# Residue replacements in a nanobody designed against a sigma-70 region 2 protein

The target is an RNA polymerase sigma-70 region 2 domain-containing protein from a termite gut metagenome.

Target sequence: MNKPVEQNNIAKLIAEYQPRLKAFIRQRVSNKEDVEDILQDVFYQLIKAAENTLNPIEQVTAWLYKVTRNTTYQSWNNKT

Starting nanobody, numbered sequentially rather than by an antibody scheme: EVQLVESGGGLVQAGGSLRLSCVASGITSGMKDNAWYRQPPGNERDWVATIIKSITFYADSVKGRFTVSRDNAKNTLYLQMNSLEPEDTATYYCWDYIRDIWGQGTLVTVSS

The predicted pose of the binder on its target:
Amino acid sequence: MNKPVEQNNIAKLIAEYQPRLKAFIRQRVSNKEDVEDILQDVFYQLIKAAENTLNPIEQVTAWLYKVTRNTTYQSWNNKT
Amino acid sequence: EVQLVESGGGLVQAGGSLRLSCVASGITSGMKDNAWYRQPPGNERDWVATIIKSITFYADSVKGRFTVSRDNAKNTLYLQMNSLEPEDTATYYCWDYIRDIWGQGTLVTVSS
Repeated sequence: MNKPVEQNNIAKLIAEYQPRLKAFIRQRVSNKEDVEDILQDVFYQLIKAAENTLNPIEQVTAWLYKVTRNTTYQSWNNKT
Repeated sequence: EVQLVESGGGLVQAGGSLRLSCVASGITSGMKDNAWYRQPPGNERDWVATIIKSITFYADSVKGRFTVSRDNAKNTLYLQMNSLEPEDTATYYCWDYIRDIWGQGTLVTVSS
């Protein structure tokens, strides 16, 4: 998806990417509640970024996976 | 097992108000992020509102009239609907999009 993310599309993006991102996190994190917390944090970041109409997300798929990877690492570091 | 149950629907006159509730049971970590959807008669299910942590977000058609909130102590999500219009007539659904669980819906009918 090459168009900037708009707030009107957030619900659609959540529905589209929820199972894909959850599967990505599940491959790296075994605890079910940790997977859910990471996914929640990713979508929170999506909403926060989408509120900034001056700096819209340009490539949403790449952005979502980057944020998901980084959030997963942060969760891992906080538990070790 | 996790279940979501909506309530508070009913018949209301245009300009009136209703508060919908969505109660979660079987959730050990509590209710987290949820959305409200609605399905008007003969139409597809439409997004209404989302709450993510402390951020609330609304469809343009309900912004300023509807308020989503959560009471974590009661595992309950609320939708306060004010200034109701006939076009708000629909079955309203609660969705836990992190767990991908839907409630069974509550019918709201707004008469002119």

All structures and binding outcomes here are computational predictions, not measurements.

## 1. Mutant p.Ile52Tyr, p.Asp100Glu

In predicted binding, the nanobody carrying p.Ile52Tyr and p.Asp100Glu is severely impaired, and the starting design remains the running best. Ile52 in the binder's CDR2 rests against target Phe43, Tyr44 and Ile47, whereas Asp100 in CDR3 only grazes target Gln18. The mutant cannot be placed reliably. Tyrosine may be too bulky for the hydrophobic site that isoleucine fills, although the replacements are not tested separately.

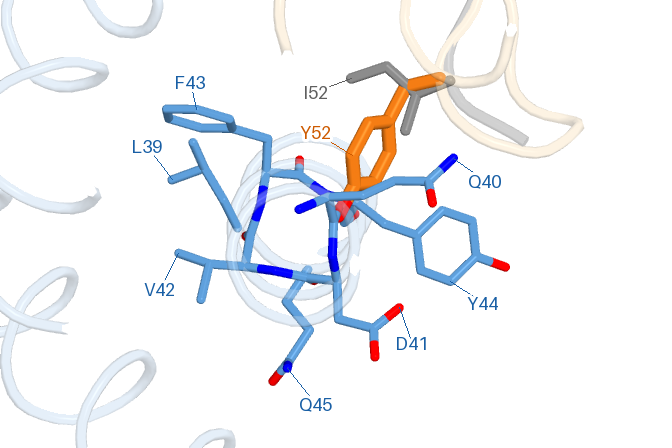
Replacement p.Ile52Tyr on the earlier pose, with the old side chain gray, the new one orange and target residues, including Phe43 and Tyr44, blue. Here and below, any dashes link polar atoms that lie close in one sampled model; the discussion ignores those that don't recur across predictions.

## 2. Mutant p.Lys53Trp, p.Phe57Glu, p.Arg99His

Set against the running best, the p.Lys53Trp, p.Phe57Glu, p.Arg99His mutant is a far weaker predicted binder. Beforehand, binder Lys53 lies against target Gln40 and Tyr44, binder Phe57 covers target Gln7, Ile10 and Ile47, and binder Arg99 forms a salt bridge with target Glu36. No dependable complex emerges afterward. A carboxylate facing isoleucines is one plausible cost, and removing positive charges near an acidic surface is another.

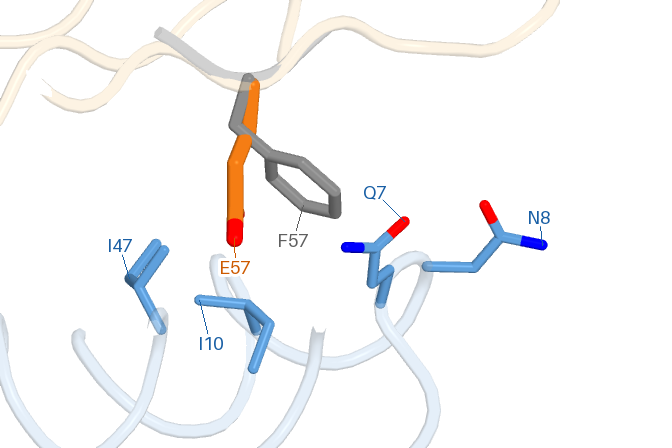
Replacement p.Phe57Glu on the earlier pose, near target Gln7, Ile10 and Ile47.

## 3. Mutant p.Thr28Leu, p.Arg99Val

The p.Thr28Leu, p.Arg99Val mutant is predicted to perform on par with the running best and is not retained. CDR1 position 28 loses a marginal contact with target Glu33, and Val99 cannot maintain the salt bridge to target Glu36. Target Gln18 now hydrogen-bonds to binder Asp100 instead of the backbone of binder residues 97 and 98. The salt bridge appears dispensable.

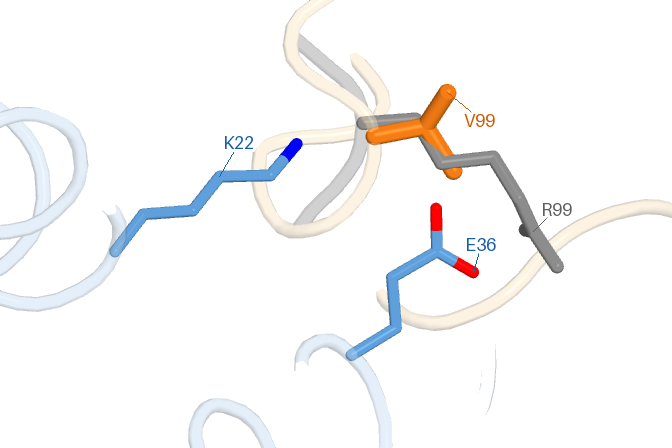
Replacement p.Arg99Val beside target Lys22 and Glu36.

## 4. Mutant p.Asp33Tyr, p.Tyr97Arg, p.Ile98Val

According to the structural model, combining p.Asp33Tyr, p.Tyr97Arg and p.Ile98Val decreases binding. The nanobody adopts a different pose. Its residue 97 leaves target Ile14 and Phe43 for Tyr44 and a salt bridge with Asp41, while its residue 33 trades a hydrogen bond to target Gln40 for packing against Tyr44 and Lys48. Binder residue 98, formerly against target Glu36, Leu39 and Gln40, disengages. Arginine probably suits the original hydrophobic site poorly.

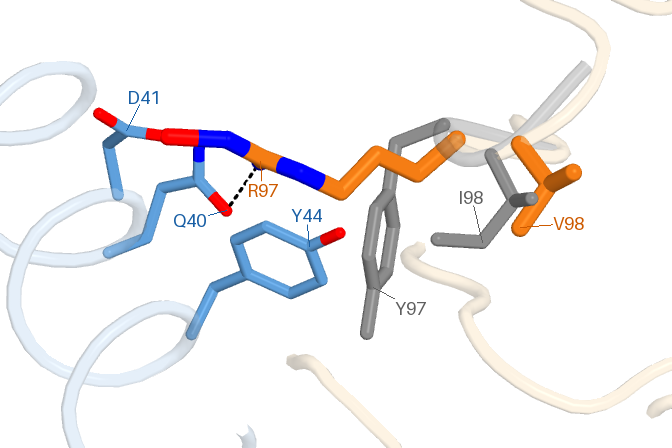
Replacements p.Tyr97Arg and p.Ile98Val near target Gln40, Asp41 and Tyr44, with the old binder laid onto the new pose.

## 5. Mutant p.Lys32Gln, p.Lys53Leu, p.Ile98Val

With p.Lys32Gln, p.Lys53Leu and p.Ile98Val, predicted affinity declines sharply. In the running best, Lys32 pairs with target Asp37, Lys53 lies along target Tyr44, and the Ile98 backbone hydrogen-bonds to target Gln18 and Lys22. The mutant has no trustworthy pose. Valine keeps the same backbone groups, so losing both lysines beside an acidic helix may matter more.

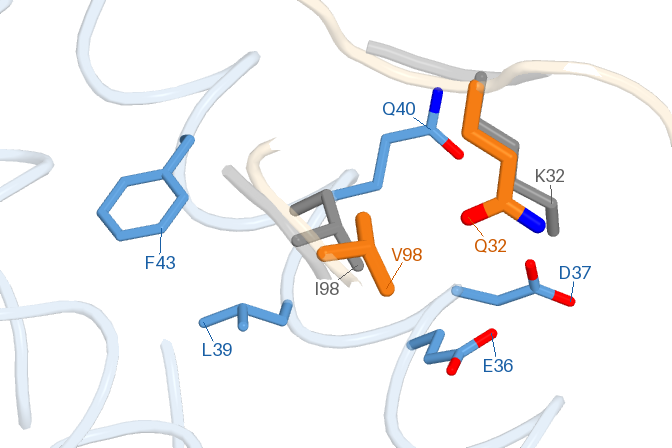
Replacements p.Ile98Val and p.Lys32Gln on the earlier pose, near target Asp37, Leu39 and Gln40.

## 6. Mutant p.Thr28Ile, p.Lys53Tyr, p.Ile55Leu

Modelled binding is greatly impaired for the p.Thr28Ile, p.Lys53Tyr, p.Ile55Leu mutant. Binder Thr28 is peripheral, but Lys53 and Ile55 both meet target Tyr44, and Ile55 also reaches target Ile47. The new contacts are too uncertain to interpret. Lost charge at position 53 or altered branching at 55 could be responsible.

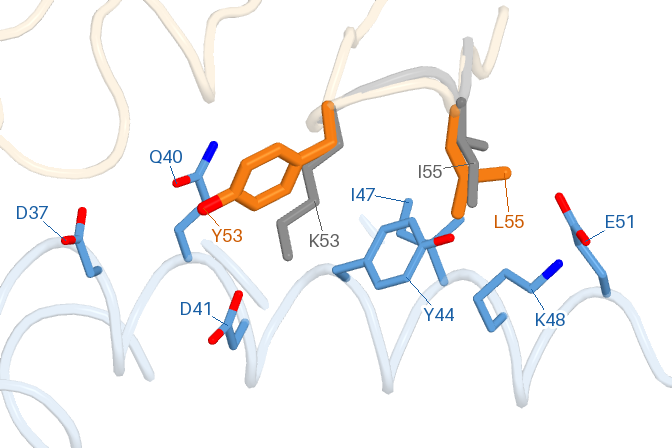
Replacements p.Ile55Leu and p.Lys53Tyr on the earlier pose, near target Asp41, Tyr44 and Ile47.

## 7. Mutant p.Phe57Leu, p.Tyr97Phe

The p.Phe57Leu, p.Tyr97Phe mutant is a stronger predicted binder than the running best, and both replacements are carried forward. Leu57 still covers target Gln7, Ile10 and Ile47. Phe97 keeps the packing against target Ile14 and Phe43 and the backbone hydrogen bond to Gln18. These unchanged contacts do not explain the gain, though removing a hydroxyl may suit the nonpolar site.

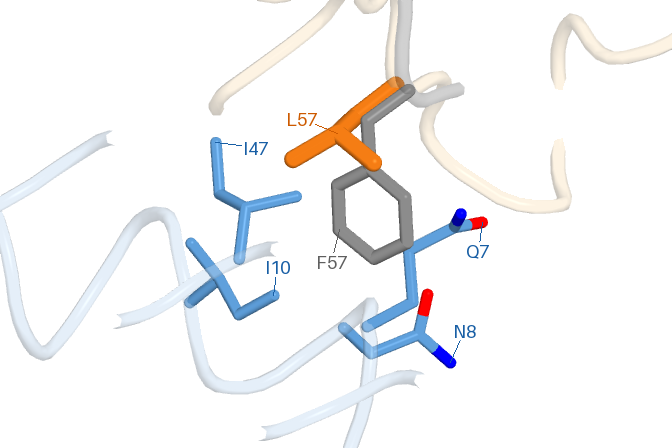
Replacement p.Phe57Leu beside target Gln7, Ile10 and Ile47.

## 8. Mutant p.Ile55Arg, p.Trp95Phe, p.Arg99Gly

The p.Ile55Arg, p.Trp95Phe, p.Arg99Gly mutant is expected to perform much worse than the running best. Its placement is unresolved. The replacements put a charge where isoleucine meets target Tyr44 and Ile47, shrink the CDR3 ring over target Ala15, and remove the side chain paired with target Glu36. Any could contribute, and glycine may also loosen the loop.

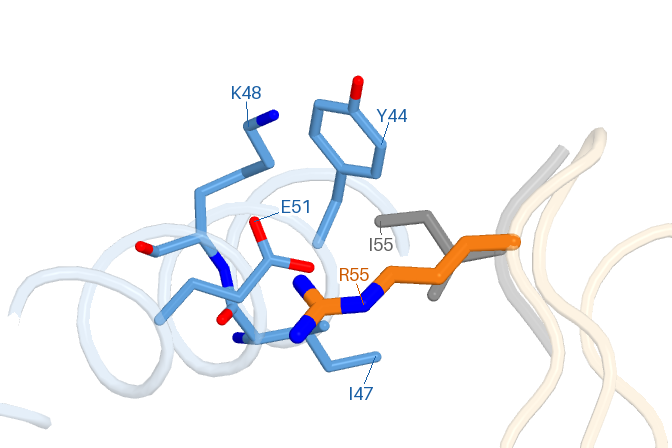
Replacement p.Ile55Arg on the earlier pose, near target Tyr44, Ile47 and Lys48.

## 9. Mutant p.Ile98Trp, p.Arg99Lys

In the model, p.Ile98Trp with p.Arg99Lys greatly decreases binding. Binder Ile98 nestles among target Glu36, Leu39, Gln40 and Phe43, and no reliable arrangement is found for the mutant. Lysine conserves the charge that pairs with target Glu36, so crowding by the large indole is the likelier cause.

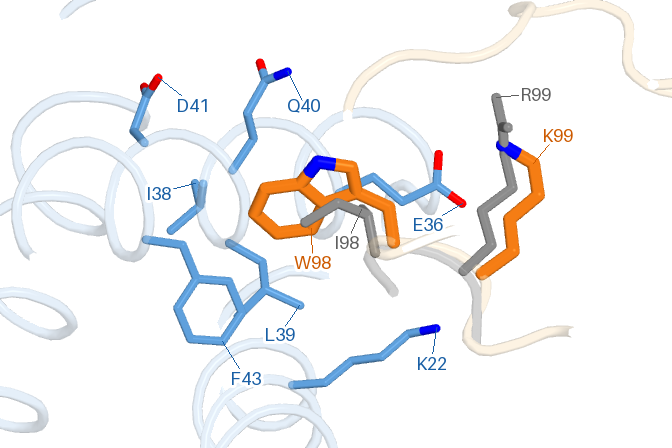
Replacements p.Ile98Trp and p.Arg99Lys on the earlier pose, near target Glu36, Leu39 and Phe43.

## 10. Mutant p.Phe97Leu, p.Arg99Tyr

For p.Phe97Leu with p.Arg99Tyr, computed affinity holds about steady, and neither is kept. Leu97 preserves contact with target Ile14 and Phe43, suggesting that a ring is unnecessary. Tyr99 replaces the salt bridge to target Glu36 with a hydrogen bond and leans on target Lys32. The binder's own Lys32 now pairs with that glutamate, perhaps offsetting the packing that binder Ile98 loses against target Leu39 and Gln40.

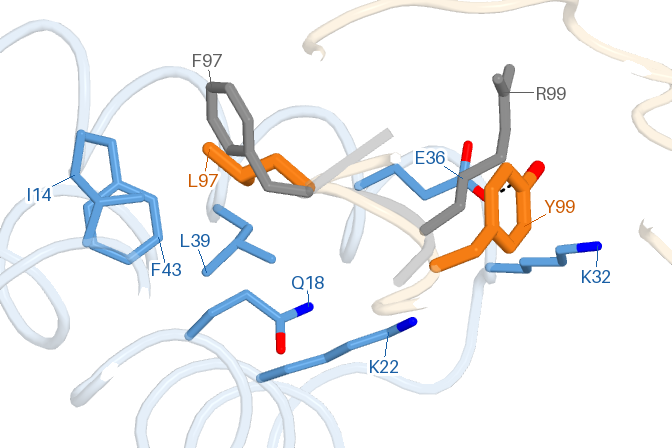
Replacements p.Phe97Leu and p.Arg99Tyr beside target Ile14, Lys32, Glu36 and Phe43.

## 11. Mutant p.Lys32Asn, p.Ile55Tyr, p.Phe97Ile

Predicted binding is essentially unchanged by p.Lys32Asn, p.Ile55Tyr and p.Phe97Ile, so the running best stands. Ile97 retains the contacts of phenylalanine, and Tyr55 extends beyond target Tyr44 and Ile47 to Lys48 and Glu51. Asn32 gives up the salt bridge to target Asp37, and binder Lys53 and Arg99 lose theirs to target Asp41 and Glu36. Broader packing may balance the lost charge pairs.

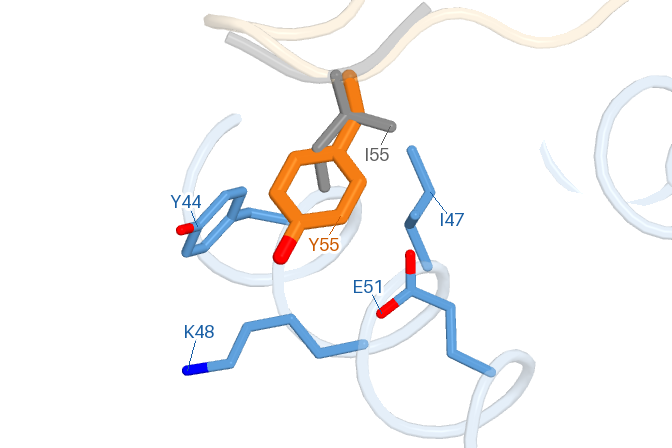
Replacement p.Ile55Tyr beside target Tyr44, Ile47, Lys48 and Glu51.

## 12. Mutant p.Tyr58Phe, p.Ala59Pro, p.Arg99Lys

The p.Tyr58Phe, p.Ala59Pro, p.Arg99Lys mutant is modelled as a stronger binder and becomes the running best. Lys99 keeps the salt bridge to target Glu36 and adds packing there. In CDR2, residue 58 still only brushes target Gln7, and residue 59 makes no lasting contact. Elsewhere, binder Asp100 settles against target Gln18, while binder Lys53 loses its pairing with target Asp41. Proline might help by restricting the backbone, but no replacement can be credited alone.

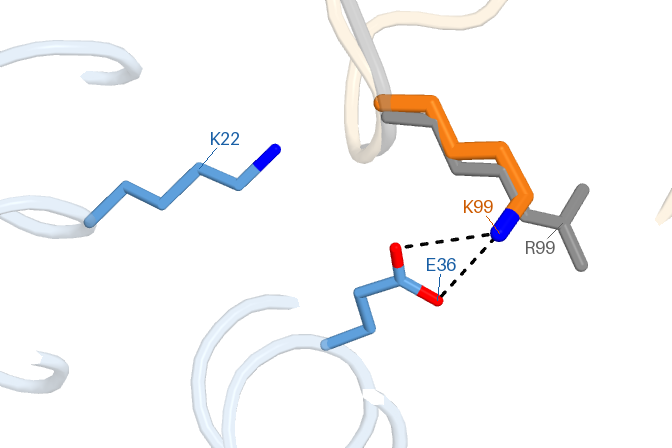
Replacement p.Arg99Lys beside target Lys22 and Glu36.

## 13. Mutant p.Thr28Gly, p.Asp33Asn, p.Lys53Arg

The p.Thr28Gly, p.Asp33Asn, p.Lys53Arg mutant is predicted to perform much like the running best and is set aside. Binder residue 28 remains without a stable contact. Asn33 keeps the hydrogen bond and packing with target Gln40, suggesting that shape matters more than charge here. Arg53 stays against target Tyr44 and adds a salt bridge to Asp41, without a net benefit in this combination.

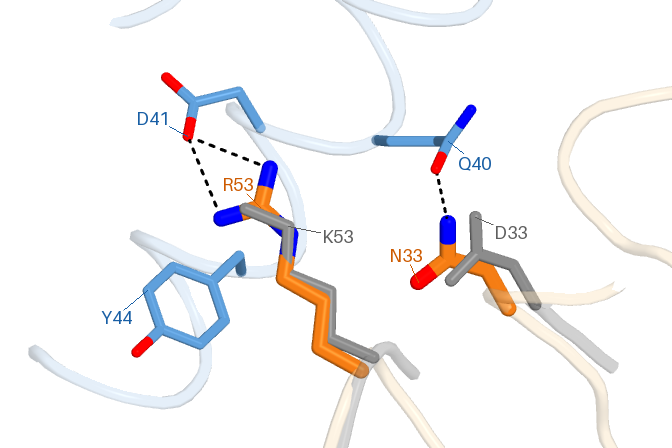
Replacements p.Lys53Arg and p.Asp33Asn beside target Gln40, Asp41 and Tyr44.

## 14. Mutant p.Asp33Ser, p.Leu57Tyr, p.Trp95Thr

According to the model, p.Asp33Ser, p.Leu57Tyr and p.Trp95Thr together decrease binding. Ser33 still hydrogen-bonds to target Gln40 but no longer packs there. Tyr57 gains a hydrogen bond to the backbone of target Gln7 while leaving Ile47, and Thr95 loses the contact with target Ala15. Binder Ile52 also parts from target Ile47. The new polar contacts apparently fail to repay the lost packing.

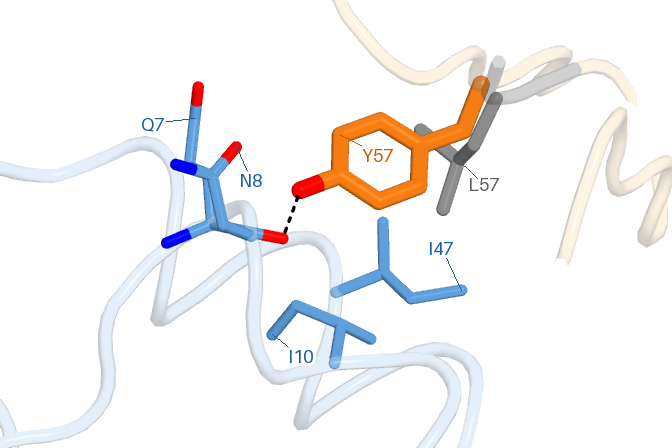
Replacement p.Leu57Tyr beside target Gln7, Ile10 and Ile47.

## 15. Mutant p.Phe58Tyr, p.Phe97Ile, p.Ile98Val

With p.Phe58Tyr, p.Phe97Ile and p.Ile98Val, expected affinity stays roughly level, and none is adopted. Tyr58 makes no persistent contact, and Ile97 again covers target Ile14 and Phe43. The shorter Val98 loses target Phe43 but keeps Glu36, Leu39 and Gln40, and its backbone regains a hydrogen bond to target Gln18. This tolerance suggests that valine alone does not account for mutants 4 and 5.

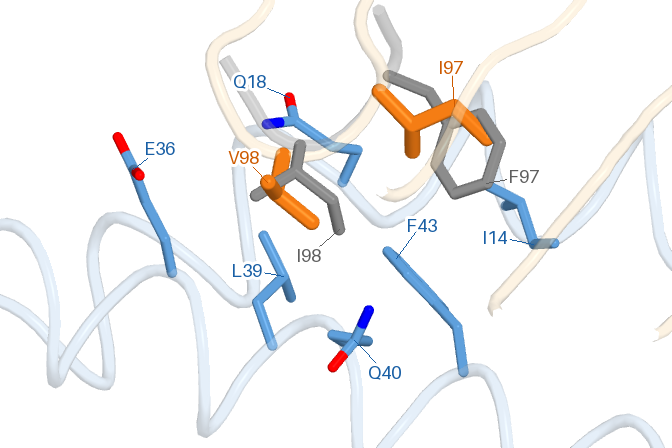
Replacements p.Ile98Val and p.Phe97Ile beside target Ile14, Gln18, Leu39 and Phe43.

## 16. Mutant p.Lys53Arg, p.Thr56Pro, p.Lys99Arg

Predicted binding is improved by p.Lys53Arg, p.Thr56Pro and p.Lys99Arg together, and all are carried forward. Arg53 adds a salt bridge to target Asp41 while remaining against Tyr44. Arg99 only skims target Lys22 and Glu36, losing the lysine's salt bridge, and binder Asp33 loses its hydrogen bond to target Gln40. Residue 56 has no regular target contact before or after. Because Arg53 forms the same bridge in mutant 13 without a gain, stiffening of CDR2 by proline may contribute.

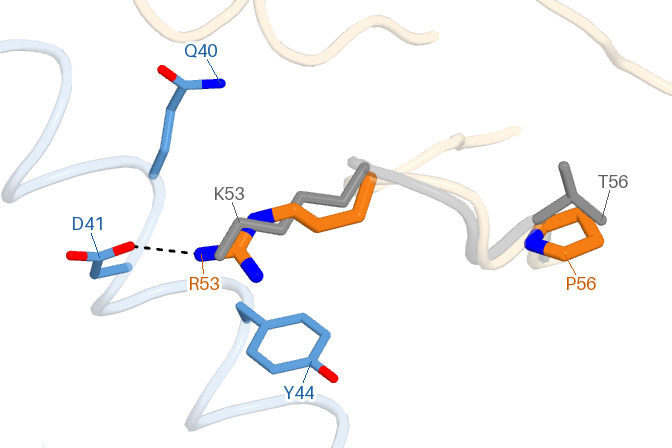
Replacements p.Lys53Arg and p.Thr56Pro with target Gln40, Asp41 and Tyr44.

## 17. Mutant p.Asp33Glu, p.Leu57Pro, p.Arg99Lys

Compared with the running best, the p.Asp33Glu, p.Leu57Pro, p.Arg99Lys mutant is a much weaker predicted binder. It yields no credible pose. Lys99 is tolerated in mutant 12, which points toward the other replacements. Pro57, directly after Pro56, may distort CDR2 and forfeit leucine's packing against target Ile10 and Ile47, while the longer Glu33 may crowd target Gln40.

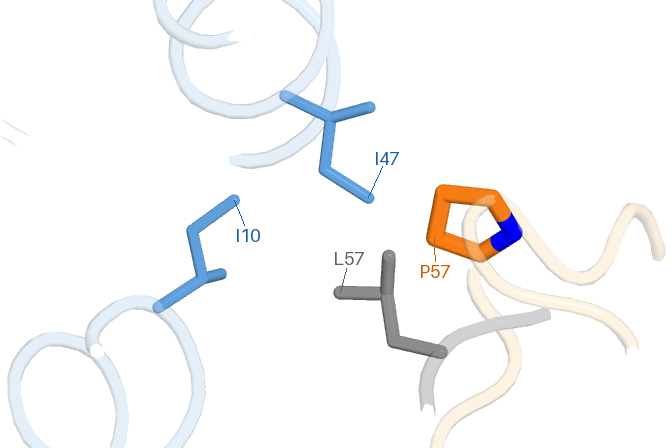
Replacement p.Leu57Pro on the earlier pose, near target Ile10 and Ile47.

## Final design and target preferences

Mutant 16 is the overall best, with a confidently modelled interface and far better predicted binding than the start. It carries p.Lys53Arg, p.Thr56Pro, p.Phe57Leu, p.Tyr58Phe, p.Ala59Pro and p.Tyr97Phe.

Final sequence: EVQLVESGGGLVQAGGSLRLSCVASGITSGMKDNAWYRQPPGNERDWVATIIRSIPLFPDSVKGRFTVSRDNAKNTLYLQMNSLEPEDTATYYCWDFIRDIWGQGTLVTVSS

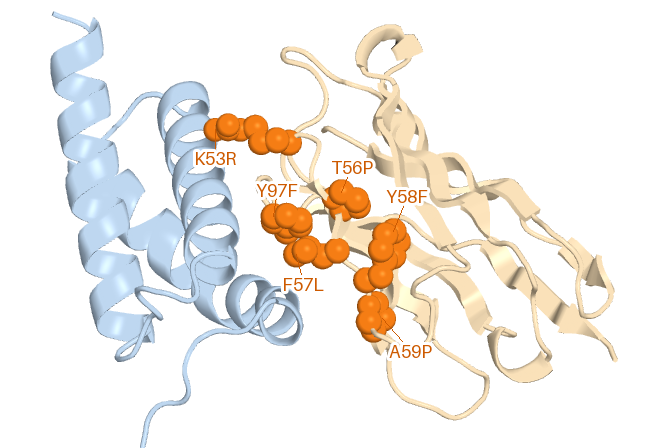
The final complex, with the target pale blue, the binder pale orange and side chains that differ from the start as orange spheres.

The predictions favor hydrophobic coverage of the target's helices. In the binder's CDR2, Ile52, Ile55 and Leu57 cover target Ile10, Phe43, Tyr44 and Ile47, while binder Trp47 and Trp95 rest on target Ala11 and Ala15. Binder position 97 accepts phenylalanine, leucine or isoleucine against target Ile14 and Phe43, and position 98 suits isoleucine or valine. Their backbones hydrogen-bond to target Gln18 and Lys22.

Around this core, the predictions favor arginine or lysine at binder position 53, near target Asp41, and aspartate or asparagine at 33, against target Gln40. Binder Lys32 ends up paired with target Glu33 and Glu36, whereas binder position 99 tolerates varied side chains. Prolines fit at the noncontacting binder positions 56 and 59.

Because replacements are tested in groups, individual liabilities are inferred. The predictions argue against charges at binder positions 55, 57 and 97, large aromatics at 52 and 98, uncharged residues at 53, smaller residues at 95, and proline at 57.